Mutating a nanobody against a DUF4168 protein

The surface this nanobody covers is largely helical, with hydrophobic patches set among charged and polar side chains. It belongs to a DUF4168 domain-containing protein from Lutimaribacter. All structures and binding effects here are predicted by computer, not measured in a laboratory.

Target sequence: MTFTPKLTATLTAIALGLATPVVAQQTQVPNIAADDVTDAQVDAFVKAAIAVEEVRGIYDPQIEAAQDDASRKELMDQANTEAMQAVVDVQGVTPAEYLAIGRAARGDETLNSRIMVEYRSMTGR

Starting nanobody: QVQLQESGGGLVQPGGSLRLSCAASGFTFSDYDMRWYRQAPGEEREFVAFIGSGFGRTNYADSVKGRFTISRDNGKNTLYLQMNSLKPEDTAVYFCVAQSIFSPSSWGQGTQVTVSS

A model of the two together, with the target as the first chain:
């Protein structure tokens, strides 16, 4: 019996050694044409936007009350992390799509109206 | 790289007005939530105003509500703060701040506003 497998399978490396440094933060989110935004995407976008509003409702008073620069920065960064997670948790939209749809809606009255109708429907306002 | 440059500060009498600007570059400005903070001598930084990237919602510190207006022009990559009915307690260095769900907060260098009584 002569099994001498060489161990060179260290490719699992290692997402942790990710050198996805702040470079990922430099990648611009691609545009999406307002006409290409589906009703399912509007629904998911509005759910994500409501979830982000909830995160801000928790964090904004704490950020406003912060008494030193370090605490304020930490709270702002935590709010950002929680807002990102809130978007990730919504099925049907990625964080990149969330930003792209929001951008498209600011430039297109019809898409903005579709979003606002759905927002009012979901929030009862 | 996020780059933010405030301008428009100066010396003004109580009751006067100023408009601050924050020129932004190095990022997709319309994706970012924007804030104004201020720091008076010997004090910690204080929240002034917020304008969101999404629905464009705004929020203000109680001390400036009704006197200050935050706005943005995404076509010019510029954030604004219109300050009316200025008071001596508004004297501070004013900072613009940018943040998105993809990035931590970035701060400008600040612009001095002095309201002499």
């Amino acid at each position: 019996m002569t099994f001498t497998p060489k161990l060179t399978a260290t490719l699992t490396a290692i997402a942790l050694g990710l050198a996805t440094p702040v470079v990922a933060q430099q990648t611009q989110v691609p545009n999406i044409a307002a006409d290409d935004v589906t009703d399912a995407q509007v629904d998911a976008f509005v759910k994500a936007a409501i979830a982000v509003e909830e995160v801000r409702g928790i964090y904004d008073p704490q950020i406003e009350a912060a008494q030193d620069d370090a605490s304020r920065k930490e709270l702002m960064d935590q709010a950002n992390t929680e807002a990102m997670q809130a978007v990730v948790d919504v099925q049907g939209v990625t964080p990149a799509e969330y930003l792209a749809i929001g951008r498209a809606a600011r430039g297109d009255e019809t898409l903005n109206s579709r979003i606002m109708v759905e927002y009012r429907s979901m929030t009862g306002r | 790289q996020v780059q933010l440059q405030e301008s428009g500060g100066g010396l003004v009498q109580p009751g006067g007005s100023l408009r601050l600007s924050c020129a932004a570059s190095g990022f997709t400005f319309s994706d970012y939530d924007m804030r104004w903070y201020r720091q008076a001598p010997g004090e910690e930084r204080e929240f002034v105003a917020f304008i969101g990237s999404g629905f464009g919602r705004t929020n203000y510190a109680d001390s400036v509500k009704g006197r200050f207006t935050i706005s943005r022009d995404n076509g010019k990559n510029t954030l604004y703060l219109q300050m009316n009915s200025l008071k001596p307690e508004d004297t501070a260095v004013y900072f613009c701040v940018a943040q998105s769900i993809f990035s931590p907060s970035s701060w400008g260098q600040g612009t001095q506003v002095t309201v002499s009584s």

Numbering runs sequentially along each chain, not by an antibody scheme. Each mutant is made from, and compared with, the working design, meaning the best so far. In every contact described, the first residue is the binder's and its partners are the target's.

1. Phe102Gly and Ser103Pro alter CDR3, where Phe102 rests on the target's Met84, Pro95, Ala96 and Leu99, and the Ser103 backbone hydrogen-bonds to Asn80. With these mutations, the binder is predicted to bind far more strongly, and this becomes the working design. The pose shifts: Gly102 bonds backbone to backbone with Asn80, Pro103 keeps its predecessor's bond, and Gln99 and Ser105 also bond to Asn80. Flexible glycine beside rigid proline may shape the loop around this asparagine, though neither can be credited alone.

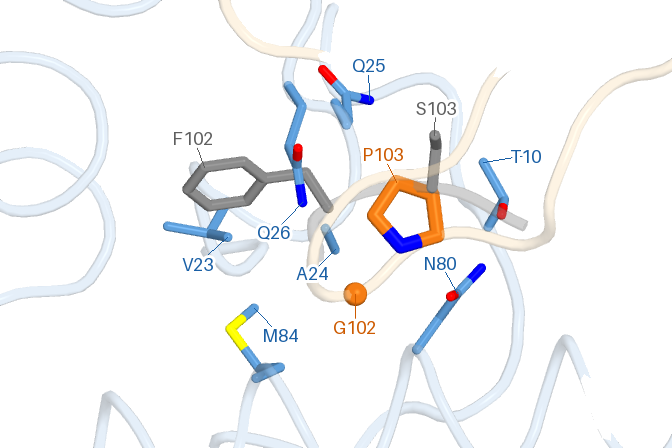
Phe102Gly and Ser103Pro near Gln26, Asn80 and Met84, with old side chains gray, new ones orange and target residues blue. These views use one predicted model apiece and draw its polar contacts as dashes; the text goes by what most predictions agree on, which may be fewer bonds.

2. Arg35Asn and Ser105Lys replace a CDR1 salt bridge to target Asp60 and a CDR3 hydrogen bond to Asn80. The computed result is much weaker binding. No reliable pose emerges, so new contacts are unknown, but neutral asparagine cannot supply the charge that paired with Asp60.

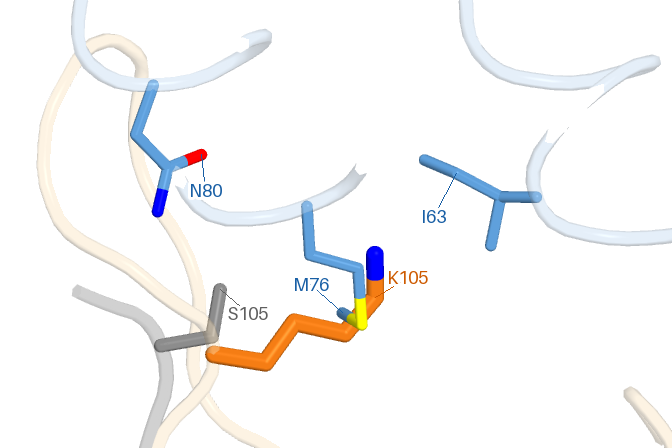
Ser105Lys, laid onto the earlier design's pose, near target Ile63, Met76 and Asn80.

3. Gly102His and Pro103Leu change two residues whose backbones bond to target Asn80, the proline also touching Gln26. The change is predicted to hurt binding. His102 now meets Val29 and Leu99, and Leu103 meets Thr27, but neither bonds to Asn80. The new packing apparently does not repay that loss.

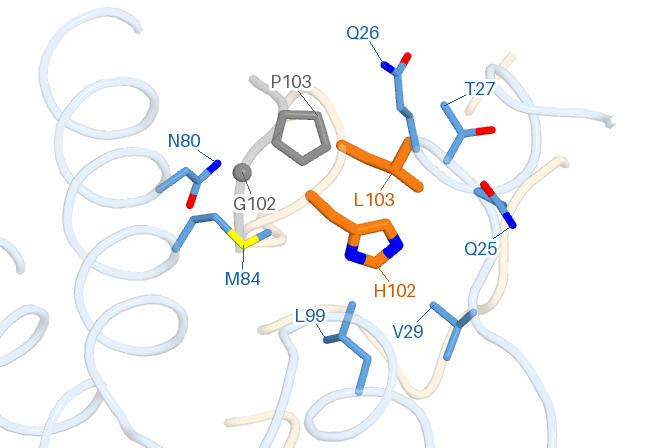
Gly102His and Pro103Leu near target Thr27, Val29, Asn80 and Leu99.

4. Thr28Pro and Gly102Pro replace a CDR1 threonine lying against target Arg103 and the glycine bonded to Asn80. So mutated, the binder is expected to bind far less strongly. Its placement is uncertain. Proline lacks a backbone NH and restricts backbone angles, which could distort either loop.

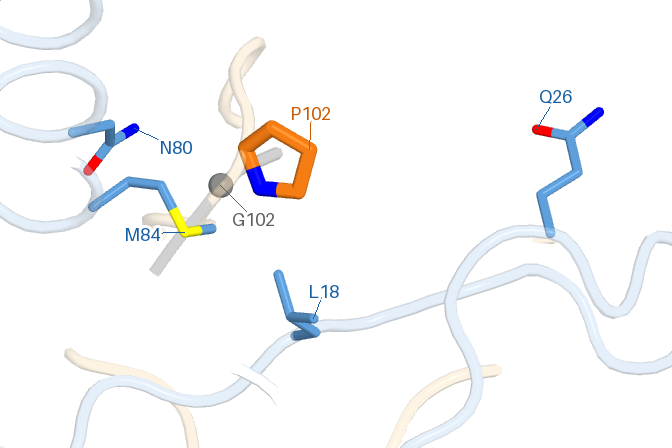
Gly102Pro near target Gln26, Asn80 and Met84.

5. Tyr32Ser removes a CDR1 ring that grazes target Gln26, while Gly102Asn replaces the glycine bonded to Asn80. Computed for this pair: weaker binding. Ser32 finds no lasting partner, and Asn102 only brushes Gln25 and Gln26. The backbone pairing with Asn80 may need a conformation that glycine adopts most easily.

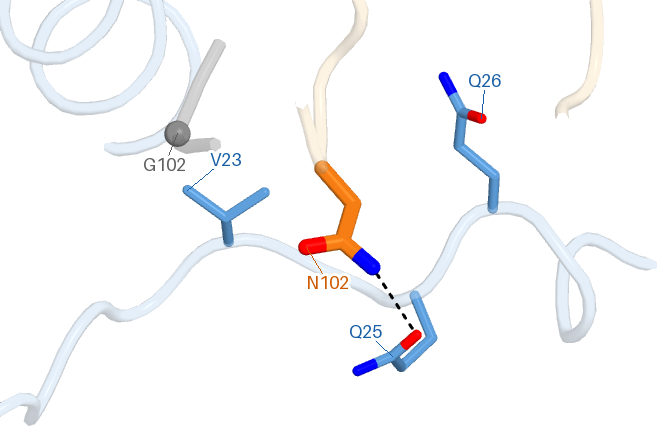
Gly102Asn near target Val23, Gln25 and Gln26, with the old binder laid onto the new pose.

6. Phe27Leu changes a CDR1 residue with no persistent target contact. The mutation is predicted to be about neutral for binding and is not kept. Leucine likewise has no steady partner, which probably explains the indifference.

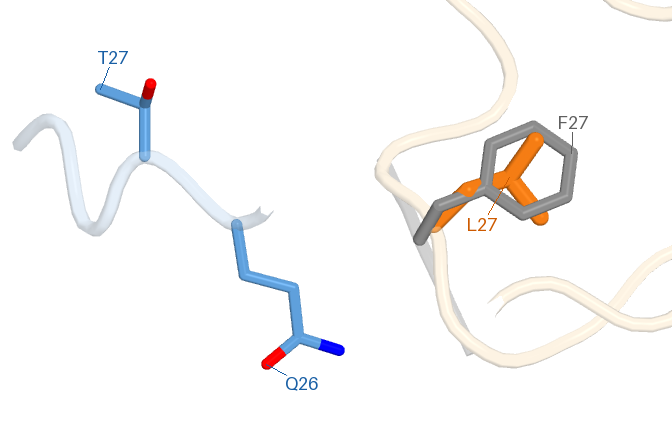
Phe27Leu near target Gln26 and Thr27.

7. Ile101Tyr changes the CDR3 residue nestled among the target's Val52, Ala83, Met84, Val87 and Tyr98. With tyrosine here, the binder is predicted to bind far less strongly. No dependable pose is found. A long ring with a polar tip probably does not fit this hydrophobic pocket.

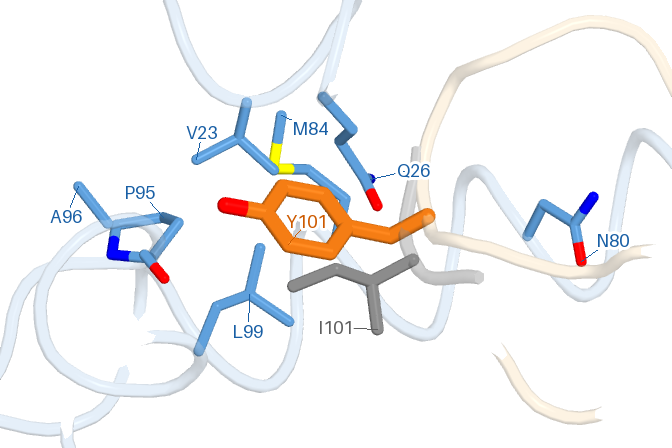
Ile101Tyr, laid onto the earlier design's pose, near target Asn80, Met84, Pro95 and Leu99.

8. Thr28Val and Gly54Leu alter the threonine against target Arg103 and a CDR2 glycine that scarcely reaches Arg106. The computation gives tighter binding, and both mutations join the working design. Val28 still lies on Arg103, Leu54 reaches Phe45, and the Ser105 backbone gains a bond to Asp77. Covering the Phe45 ring with leucine is a plausible gain, although the valine may contribute too.

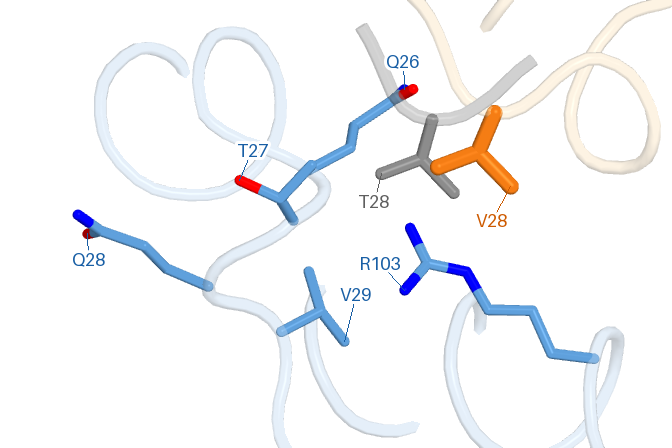
Thr28Val near target Thr27, Val29 and Arg103.

9. Val28Thr restores threonine at the contact with target Arg103, and Ile101Leu moves a branch of the side chain filling the pocket. The change hurts predicted binding. Thr28 hardly meets Arg103, while Leu101 gains Leu99 but loses Val52. The pocket may select for shape as well as hydrophobicity, but the two effects are not separated.

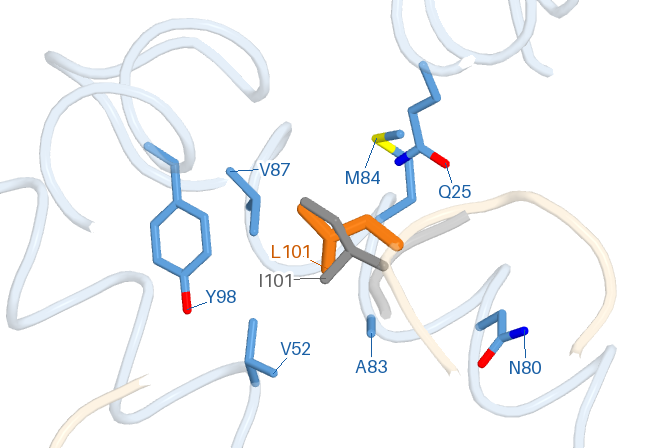
Ile101Leu near target Val52, Ala83, Met84, Val87 and Tyr98.

10. Tyr32Leu and Ser105Trp replace the ring grazing target Gln26 and a serine that touches Met76 and bonds to Asp77 and Asn80. This mutant is expected to bind less strongly. Leu32 has no stable contact, and Trp105 keeps only Met76. Framework Arg45 also loses its salt bridge to Asp69. Bulk seems a poor substitute for the serine's hydrogen bonds.

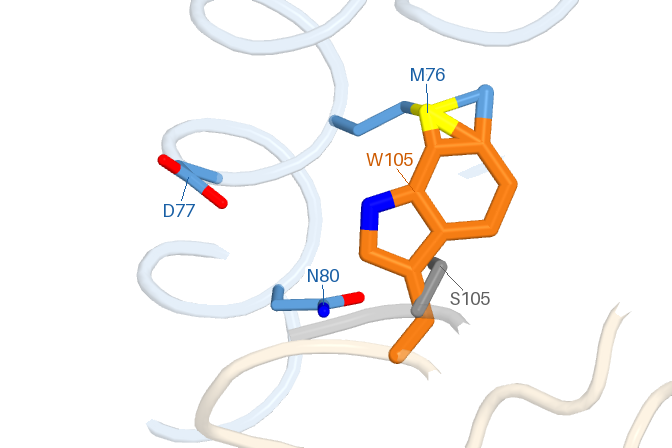
Ser105Trp near target Met76, Asp77 and Asn80.

11. Gln99Asp and Pro104His alter CDR3, where Gln99 leans on target Arg56 and bonds to Asn80, and Pro104 sits against Asp77. Modelled binding is much weaker, with no trustworthy pose. Aspartate is shorter than glutamine and its side chain cannot donate a hydrogen bond, while losing proline may loosen the loop.

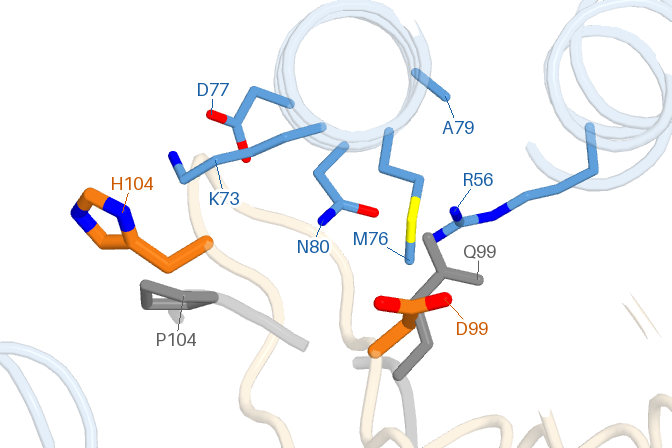
Gln99Asp and Pro104His near target Arg56, Asp77 and Asn80.

12. Ser30Ile changes a CDR1 serine that touches target Arg106 and bonds to it through the backbone. The mutation is predicted to help binding and enters the working design. Ile30 lies against both Arg103 and Arg106, although the backbone bond goes, as does a salt bridge from Asp31 to Arg106. Arginine has a hydrocarbon stem beneath its charged tip, and isoleucine probably profits from covering these stems.

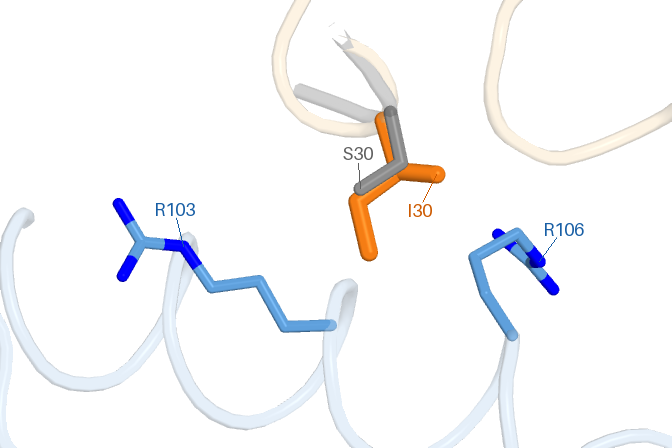
Ser30Ile near target Arg103 and Arg106.

13. Ile101Met puts an unbranched chain where isoleucine now touches target Val52, Ala83, Met84, Val87, Tyr98 and Leu99. With methionine, the binder is predicted to bind far less strongly. Met101 keeps most partners, exchanging Val52 for Pro95. So modest a change hardly explains the size of the loss, though methionine's flexibility may make it costlier to hold in place.

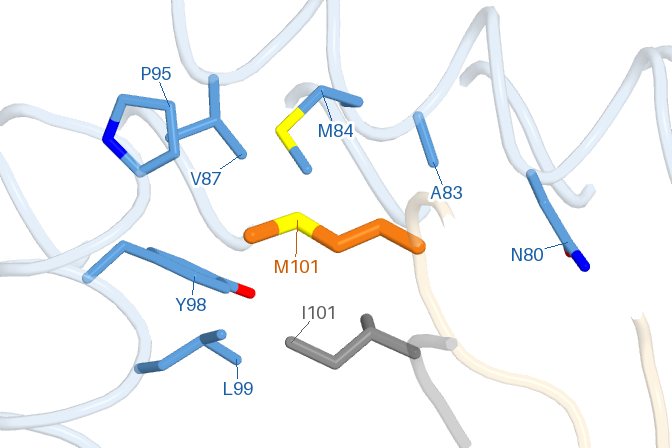
Ile101Met near target Met84, Val87, Pro95 and Tyr98.

14. Ser100Asn and Ile101Pro replace a serine whose backbone bonds to target Arg56 and the isoleucine in the pocket. Computed for these mutations: much weaker binding. Asn100 merely skims Asn80 and Leu99, and Pro101 retains only Ala83 and Met84. An underfilled pocket and the missing bond probably both matter.

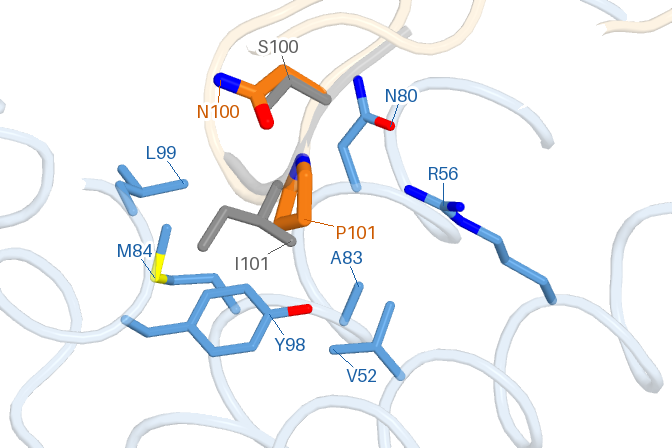
Ser100Asn and Ile101Pro near target Val52, Arg56, Ala83 and Met84.

15. Arg57Lys changes a CDR2 residue now only glancing off target Glu53, and Gly102His replaces the glycine paired with Asn80. The change is predicted to hurt binding greatly. Lys57 sits near the like charge of Arg125. His102 touches Thr27 and Met84 and bonds to Asn80, though no longer backbone to backbone, while Pro103 loses its bond there. Repulsion and altered loop geometry could each contribute.

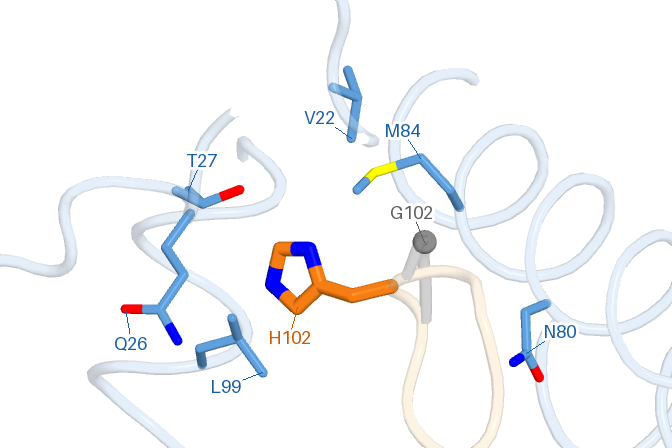
Gly102His near target Thr27, Asn80 and Met84.

16. Asp31Arg reverses a CDR1 charge paired with target Arg103, and Phe55Leu removes a CDR2 ring lodged among Ala49, Ile115, Met116 and Tyr119. This mutant is expected to bind far less strongly. Its pose is unresolved, but arginine would plausibly repel Arg103, and leucine may cover the patch less fully.

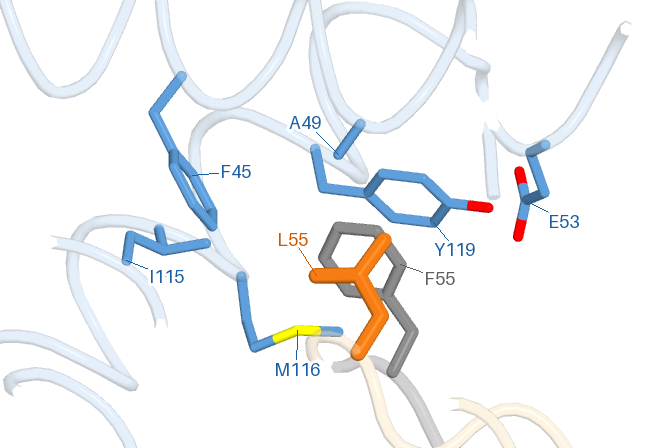
Phe55Leu near target Ala49, Ile115, Met116 and Tyr119.

17. Ile30Ser and Gln99Lys replace the isoleucine on target Arg103 and Arg106 and the glutamine that meets Arg56 and Asn80. The computed outcome is much weaker binding, without a credible pose. An earlier working design differs from this mutant only at position 99 and docks well, which implicates lysine, perhaps through repulsion from Arg56.

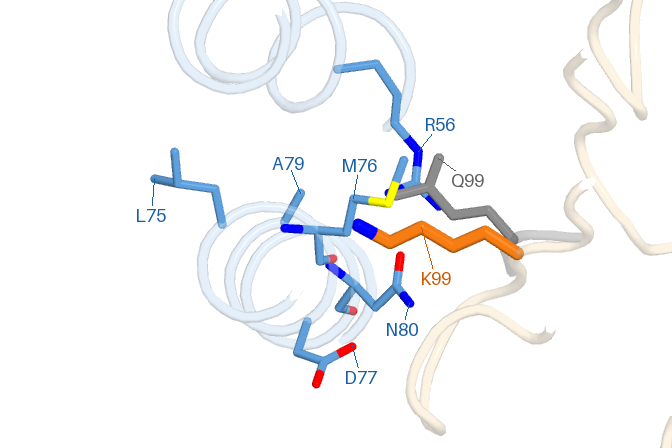
Gln99Lys, laid onto the earlier design's pose, near target Arg56, Met76 and Asn80.

18. Phe55Tyr adds a hydroxyl to the ring among target Ala49, Ile115, Met116 and Tyr119, while Pro103Leu replaces the proline bonded to Asn80. The change sharply hurts predicted binding. The binder shifts, leaving Tyr55 in faint contact with Phe45 and Ile115. Leu103 keeps the backbone bond, but Gln99 loses its bond to Asn80 and Ser100 its bond to Arg56. The patch may resist burying a hydroxyl, and CDR3 may miss proline's stiffness.

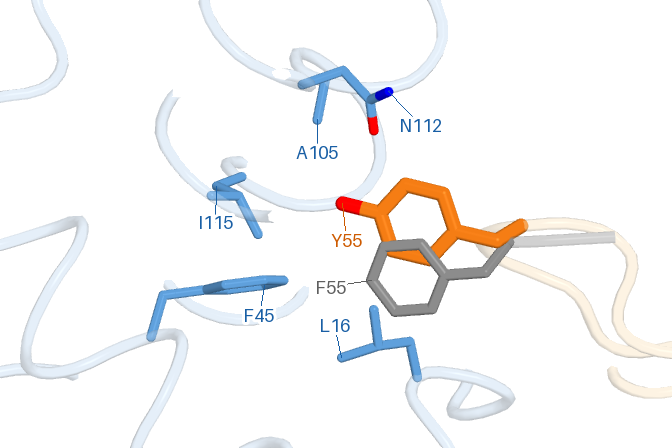
Phe55Tyr near target Phe45, Asn112 and Ile115, with the old binder laid onto the new pose.

The best design overall carries Thr28Val, Ser30Ile, Gly54Leu, Phe102Gly and Ser103Pro. Its interface is confidently modelled, and its predicted binding is far stronger than that of the start.

Final sequence: QVQLQESGGGLVQPGGSLRLSCAASGFVFIDYDMRWYRQAPGEEREFVAFIGSLFGRTNYADSVKGRFTISRDNGKNTLYLQMNSLKPEDTAVYFCVAQSIGPPSSWGQGTQVTVSS

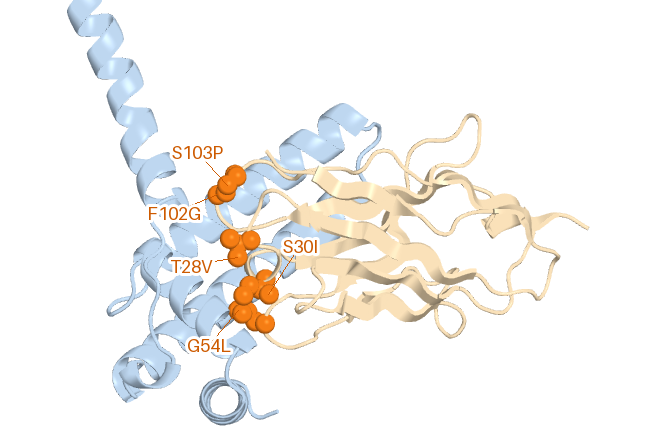
The final complex, with the target pale blue, the binder pale orange and side chains that differ from the start as orange spheres.

The predictions favor a CDR3 that surrounds target Asn80 with hydrogen bonds, using Gln99, Gly102, Pro103 and a small, polar Ser105, while Ile101 fills the pocket between Val52, Met84 and Tyr98. In CDR2 they favor hydrophobic side chains, with Leu54 on Phe45 and Phe55 against Ile115, Met116 and Tyr119. In CDR1 they favor branched aliphatic residues, Val28 on Arg103 and Ile30 on both Arg103 and Arg106. Salt bridges from Asp31 to Arg103, Arg35 to Asp60 and Arg45 to Asp69 complete the interface.

The clearest things to avoid in the binder are tyrosine or methionine at 101 and lysine at 99. The predictions also disfavor replacing Gly102, Pro103 or Phe55, enlarging Ser105, and removing the matched charges at 31 and 35, though these lessons rest on paired mutations and are less certain.